The target is RNA pyrophosphohydrolase from Alphaproteobacteria.

Target sequence: MDTMVDFKTLPYRKGVGIVVFNREGQVWIGRRLITSSHTYAEVSKLWQFPQGGIDEGEEPLDAARRELYEETGMRSVNLIKEVQDWFCYDFPQELIGHVLNNQYRGQMQKWFAFQFIGETSEIVINSPENSNKAEFDQWKWINLEVLPSIVVSFKRHVYMKVVHEFRNII

Starting binder sequence: QSEFERYLGESLSEENRARLLRIRARFRAGNGSLSEVEDALDELHEIALDYLAAERRRSGEGPRSPAEENEEALPFVIRLLRAALE

A model of the two together, with the target as the first chain:
């Protein structure tokens, strides 16, 4: 690396993370759809909660509802809890200096839990009417406690915090 | 001697080697969006899991829990990332 930056001075990119409970107390999780083009859709074995960035001037809760709808089709939700603290994770340092052009140290995320009160048919992850690329190719309900063991390694500590915050809230 | 050639390119399946090359090309071509970088990290994690599963099958080792797989994969994800950044 020709240039060194103290990555601890870089800002975090602001986002939201979303946990959705069903009536059985399970949580919604999606399997990432990774694609470099529409002809090379590559399916990840990795599962995650819905998440996304907060737009300029957007309140975190509004971003959470927007991202949830965009990624899963779900609108019929009741807010259960907003975590008061932001949860942060750093990107691998190798990325910050090479690919991210020293823009961000990592992400900081505000986390929300909702209860899904709609019909299963409301859940649509691959609607052709949405102009955005699909984020997921499969989804399922799963026990909350399993998530830290099956997420991308650099996100694991955030998911452990999320499990701690949201266990036993319904 | 590149990280790709020394540690990872010879150890990966033909399919996963091709995936790593495509990830490297994306890194070199794009001043990547955060989303594209996260996609690449997810792919590298999957490549690592595939490699470790194949190693376990060759050695006759039993299956891993998801937690064990995640812990074993991290050093490989970092190595694959370094190779893709070359």
């Amino acid at each position: 690396m020709d240039t060194m930056v103290d990555f601890k001075t870089l800002p975090y990119r602001k986002g939201v993370g979303i946990v959705v409970f069903n009536r059985e107390g399970q949580v919604w999780i999606g399997r990432r759809l990774i694609t470099s083009s529409h002809t090379y859709a590559e399916v990840s074995k990795l599962w995650q909660f819905p998440q996304g960035g907060i737009d300029e001037g957007e309140e975190p809760l509004d971003a959470a509802r927007r991202e949830l709808y965009e990624e899963t089709g779900m609108r019929s939700v009741n807010l259960i809890k907003e975590v008061q603290d932001w949860f942060c994770y750093d990107f691998p340092q190798e990325l910050i200096g090479h690919v991210l052009n020293n823009q961000y140290r990592g992400q900081m995320q505000k986390w929300f839990a909702f209860q899904f009160i709609g019909e299963t048919s409301e859940i649509v992850i691959n609607s052709p009417e949405n102009s955005n690329k699909a984020e997921f190719d499969q989804w399922k309900w799963i026990n909350l406690e399993v998530l830290p063991s099956i997420v991308v390694s650099f996100k694991r500590h955030v998911y452990m915090k999320v499990v701690h915050e949201f266990r036993n809230i319904i | 001697q590149s990280e790709f050639e020394r540690y990872l390119g010879e150890s990966l399946s033909e399919e996963n080697r091709a995936r790593l090359l495509r990830i490297r090309a994306r890194f070199r071509a794009g001043n990547g969006s955060l989303s594209e970088v996260e996609d690449a990290l997810d792919e590298l994690h999957e490549i690592a899991l595939d490699y470790l599963a194949a190693e376990r099958r060759r050695s006759g080792e039993g299956p891993r829990s998801p937690a064990e797989e995640n812990e074993e994969a991290l050093p490989f994800v970092i190595r694959l990332l370094r190779a893709a950044l070359e």

All structures, and all judgments of whether an edit strengthens, weakens or preserves binding, are computed rather than measured.

## Mutant 1: E71K + L85A

Both edits lie in binder helix 4, where E71 has no lasting target contact and L85 rests against target E94 and H98. The mutant is expected to be a weaker binder than the starting design, which is retained. Its placement on the target is too uncertain for contacts to explain the result.

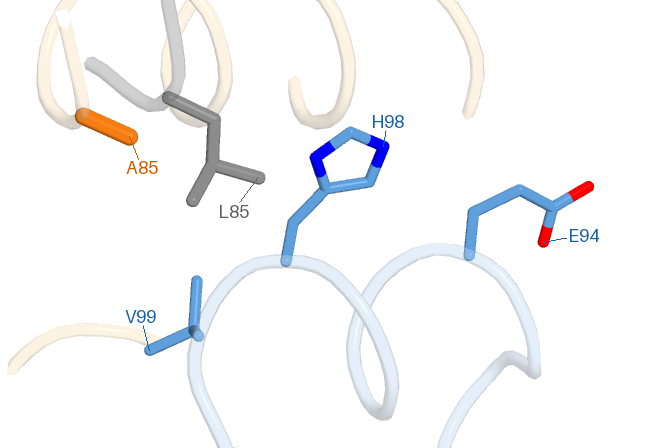
Binder edit L85A, with the old side chain in gray, the new one in orange, and target E94, H98 and V99 in blue. Only one of the repeated predictions is pictured each time, with dashes for its possible hydrogen bonds; the text goes by what most predictions agree on, which may be fewer bonds.

## Mutant 2: L34V

L34, in binder helix 3, sits against target R13, F91, L100 and Q107. With valine here, the design is expected to be a much stronger binder and becomes the best design so far. V34 touches target R13, L100, Y104 and Q107. Binder E38 gains a salt bridge to target K155, and binder D42 gains hydrogen bonds to target Q48 and S153, although binder H45 loses its bond to the S153 backbone. The shorter side chain may let the helix settle into better polar contacts.

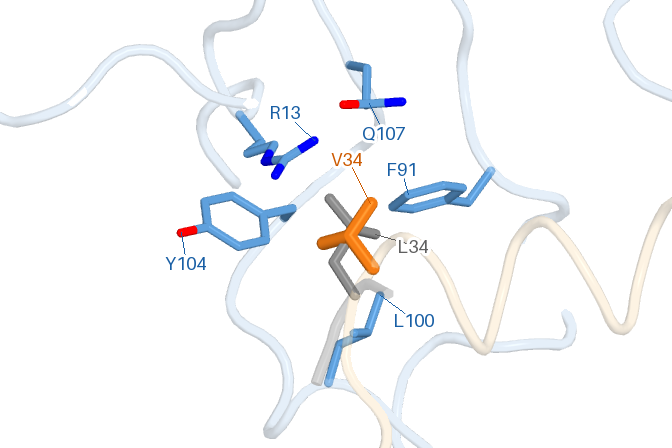
Binder edit L34V with target R13, F91, L100, Y104 and Q107.

## Mutant 3: L41F + E43H

In binder helix 3, L41 contacts target P92, L95 and F154, while E43 grazes target I34 and L46. A much weaker binder is expected, and both edits are dropped. F41 keeps the same partners and H43 meets target I34, but binder D42 loses a hydrogen bond to the target F154 backbone. The larger ring may displace the helix, though the histidine could also be responsible.

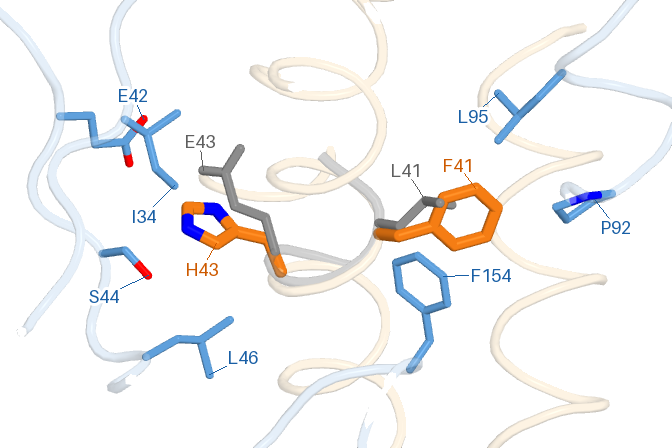
Binder edits L41F + E43H with target I34, L46, P92, L95 and F154.

## Mutant 4: E43R + L81K

Binder E43 lies at the fringe of target I34 and L46, and L81, in binder helix 4, covers target P92, E94 and L95. This mutant is expected to be a far weaker binder and is set aside. R43 forms a salt bridge with target E42, but K81 retains only target P92. Placing a charge beside a largely nonpolar patch is a plausible cost, although neither edit is tested alone.

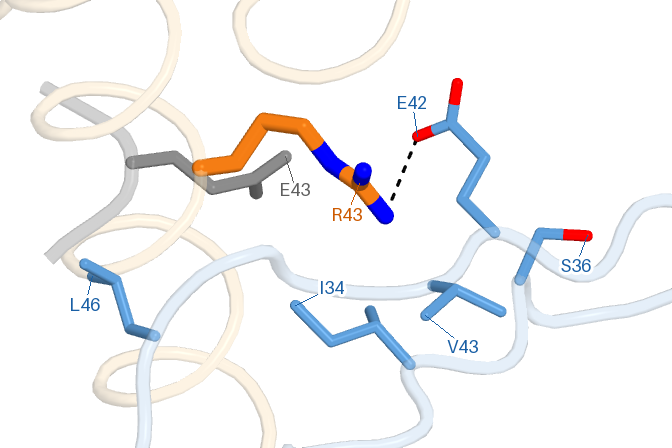
Binder edit E43R with target I34, E42 and L46.

## Mutant 5: G32M + L81I

G32, in a binder loop, brushes target L100, while binder L81 meets target P92, E94 and L95. The pair is expected to give a stronger binder and joins L34V in the best design so far. I81 preserves the leucine's contacts. M32 lies against target V99 and hydrogen-bonds to it backbone to backbone, and backbone bonds appear from binder R28 and N31 to the target's H98–V99 segment. Closer pairing of the loops may explain the gain, but either edit could contribute.

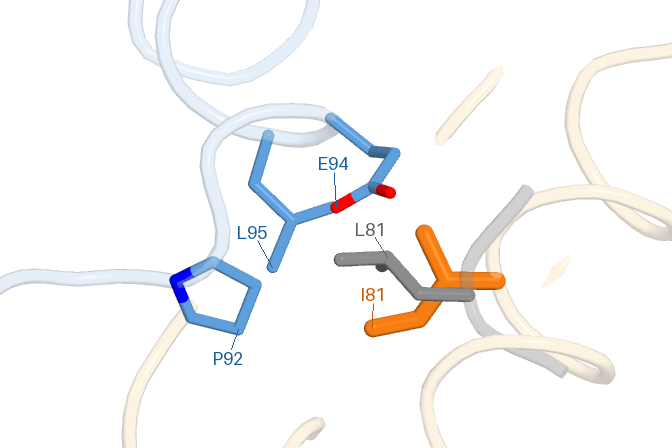
Binder edit L81I with target P92, E94 and L95.

## Mutant 6: V37K + E46D

In binder helix 3, V37 touches target F91 and L100, and E46 contacts target S44 and K45, hydrogen-bonding to the latter's backbone. The result is expected to be a weaker binder and is not kept. K37 shifts to target V99 and D46 to target V152, while the backbone bonds of binder R28 and N31 disappear. Lysine may unsettle this hydrophobic region, and aspartate may be too short to reach target K45.

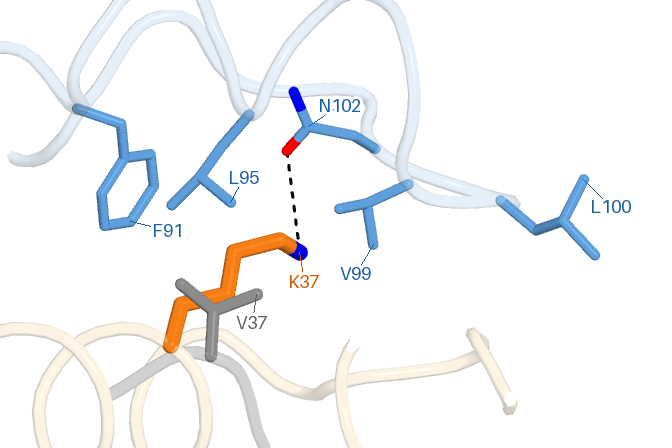
Binder edit V37K with target F91, V99 and L100.

## Mutant 7: D42E + A67V

D42, in binder helix 3, has a salt bridge to target R32, a hydrogen bond to Q48 and a contact with L46. A67, in binder helix 4, shares a backbone hydrogen bond with target S149. Predicted binding is essentially unchanged, so neither edit is adopted. The new glutamate keeps the Q48 bond and reaches target V152 and F154, perhaps offsetting the lost salt bridge. V67 only skims target R156.

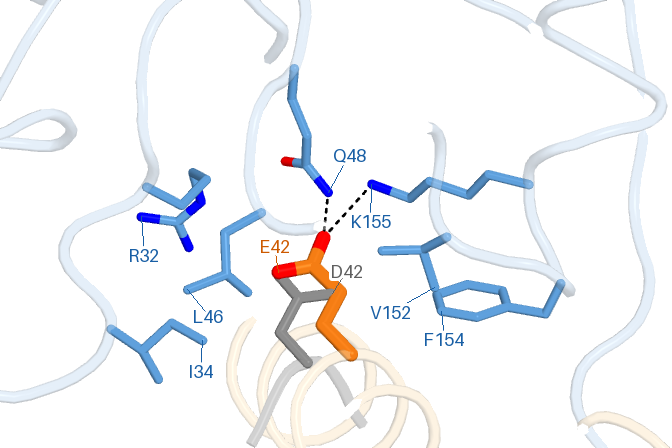
Binder edit D42E with target R32, Q48, V152 and F154.

## Mutant 8: D42F

An aromatic ring replaces the binder aspartate that engages target R32, L46 and Q48. The mutant is expected to be a comparable binder, and D42 stays. F42 spreads across target R32, L46, V152, F154 and K155, while binder E38 takes over the salt bridge to R32. Broader packing and this substitute charge pair probably compensate for the missing carboxylate.

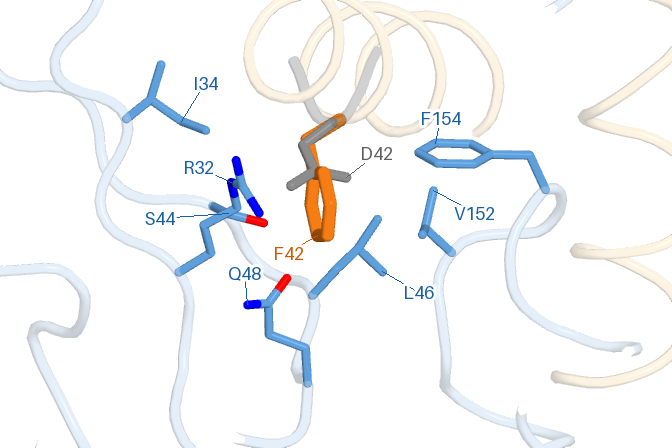
Binder edit D42F with target R32, L46, V152 and F154.

## Mutant 9: F27M + R82K

F27, in binder helix 2, leans on target L95 and V99, and R82, in binder helix 4, forms a salt bridge with target E94. Little change in binding is expected, and the best design so far stands. M27 still touches target V99, and K82 keeps the salt bridge. The edits preserve hydrophobicity and charge, respectively, which likely explains the tolerance.

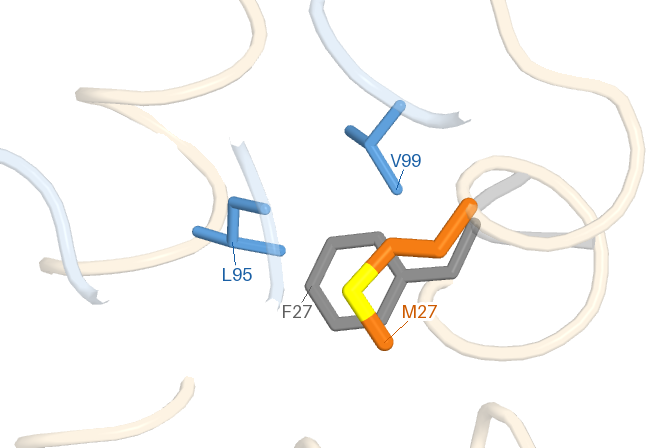
Binder edit F27M with target L95 and V99.

## Mutant 10: F27W + M32L

Binder F27 and M32 both contact target V99, with F27 also reaching target L95. Together the edits are expected to make a weaker binder, and they are discarded. The new residues keep these partners, but binder V37, I78 and I81 lose contact with target F91, P92 and E94, respectively. The bulkier ring or the branched leucine may shift how the binder sits.

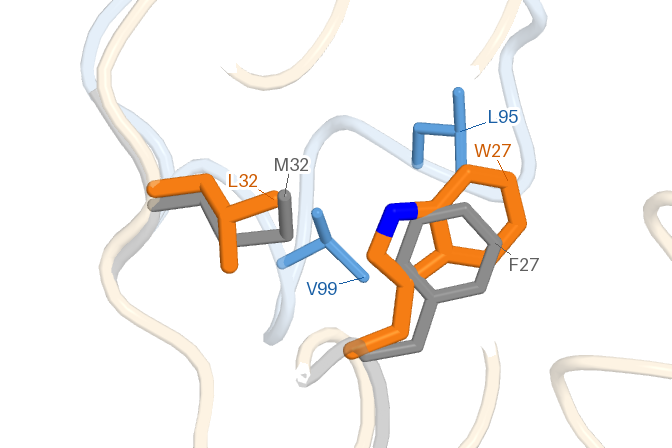
Binder edits F27W + M32L with target L95 and V99.

## Mutant 11: E38N + A67L

E38, in binder helix 3, hydrogen-bonds to target Q51, Y89 and Q107 and pairs with target K155. Binder A67 adjoins target S149. This mutant is expected to bind about as well as the best design so far and is not carried forward. N38 retains the bonds to target Y89 and Q107, suggesting that a neutral polar group can suffice. L67 makes only marginal contact with target R156.

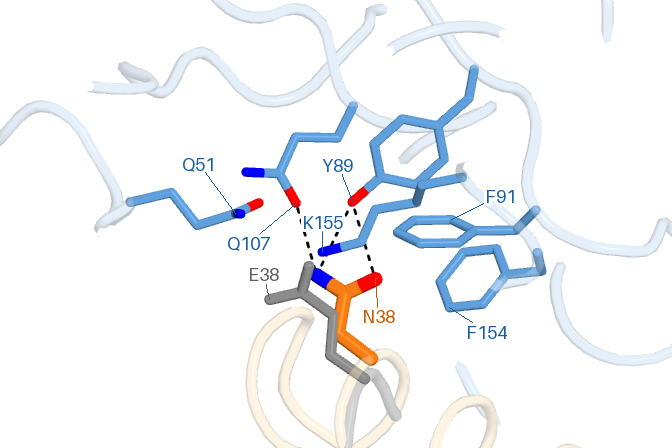
Binder edit E38N with target Q51, Y89, Q107 and K155.

## Mutant 12: R26Q + L41V

R26, in binder helix 2, just reaches target S37, while binder L41 lies against target P92, L95 and F154. Neither a stronger nor a weaker binder is expected, and the edits are left out. Q26 has no persistent partner, and V41 keeps target P92 and F154. Binder E38 gains packing with target Y89 and F91, possibly balancing losses such as the salt bridge between binder D42 and target R32.

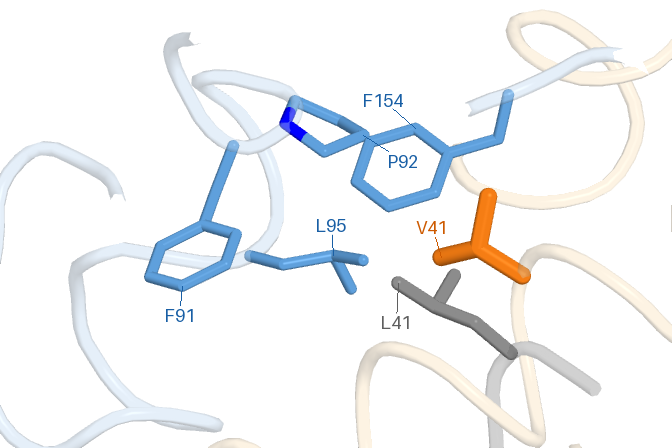
Binder edit L41V with target F91, P92, L95 and F154.

## Mutant 13: V34M

In the best design so far, V34 nestles among target R13, F91, Y104 and Q107. Methionine is expected to yield a weaker binder, so valine remains. M34 lacks the contact with target Q107, and binder E38 loses its hydrogen bond to target Q51. As with leucine, a longer side chain seems to disturb the neighboring polar network.

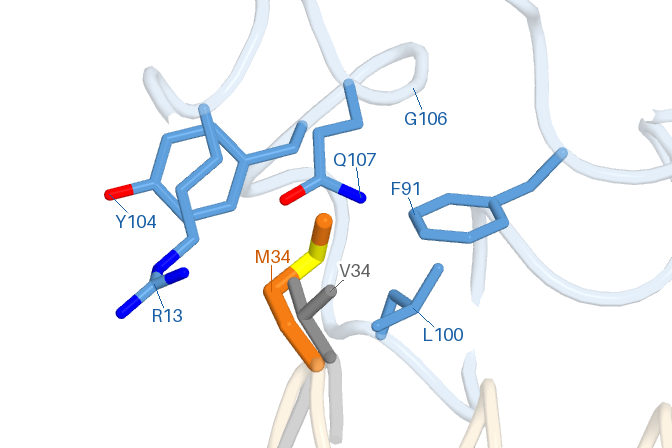
Binder edit V34M with target R13, F91, Y104 and Q107.

## Mutant 14: E10A + E46S

E10, in a binder loop, has no consistent target partner, whereas binder E46 engages target S44 and K45. The mutant is expected to be a similar binder and is not retained. A10 stays free of the target, and S46 lightly touches target L46. The glutamate's contacts at position 46 therefore appear dispensable, which points toward V37K as the liability in mutant 6.

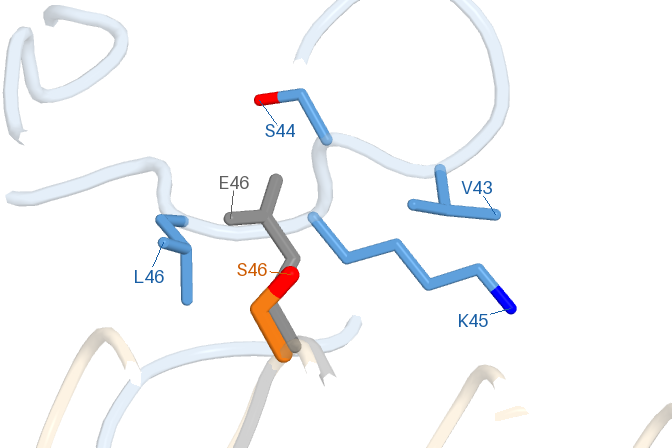
Binder edit E46S with target S44, K45 and L46.

## Mutant 15: E15I + L41G

E15, in binder helix 2, sits near the like-charged target E42, and binder L41 contacts target P92, L95 and F154. A stronger binder is expected, and both edits are kept. I15 meets target Y40 and V43, and binder A18 and R19 also settle against Y40. G41 has only faint contact with target S153 and F154. Replacing charge repulsion with hydrophobic packing probably helps, but the separate effect of glycine is unknown.

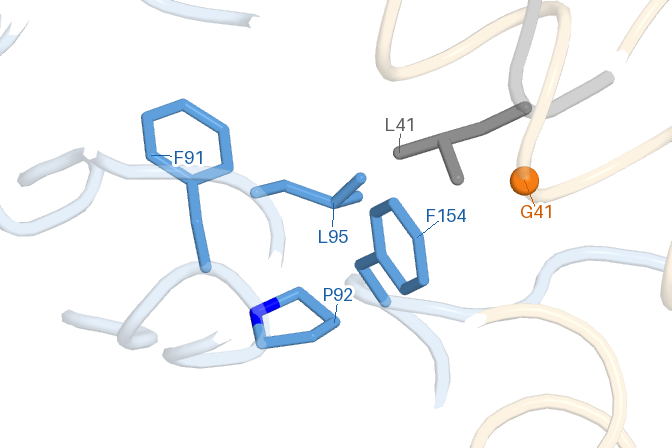
Binder edit L41G with target F91, P92, L95 and F154.

## The resulting design

The best design overall is mutant 15, which carries E15I + G32M + L34V + L41G + L81I. It is expected to be a much stronger binder than the starting design, and its interface is modelled with confidence.

Final binder sequence: QSEFERYLGESLSEINRARLLRIRARFRAGNMSVSEVEDAGDELHEIALDYLAAERRRSGEGPRSPAEENEEALPFVIRLIRAALE

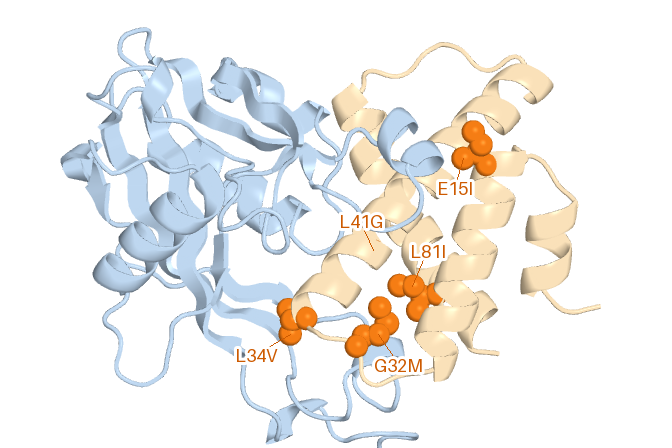
The final complex, with the target in pale blue, the binder in pale orange, and side chains that differ from the start as orange spheres.

The predictions favor a binder whose helix 3 presents a compact valine at position 34, rather than leucine or methionine, to target R13, F91, Y104 and Q107. This is the clearest preference, because single edits isolate it. Binder position 38 supplies hydrogen bonds to target Y89 and Q107, apparently without needing a charge. Position 42 accepts acidic or aromatic side chains, and position 46 tolerates serine.

Paired edits suggest, less firmly, that the predictions favor hydrophobic binder residues around this core: isoleucine at 15 against target Y40 and V43, methionine at 32 against target V99, valine at 37 against target L100, and isoleucine or leucine at 81 against target P92 and L95. Either arginine or lysine at 82 can pair with target E94. The features to avoid, each seen only alongside another edit in a predicted weaker binder, are lysine at 37 or 81, tryptophan at 27, histidine or arginine at 43, and phenylalanine at 41, where smaller residues are accommodated.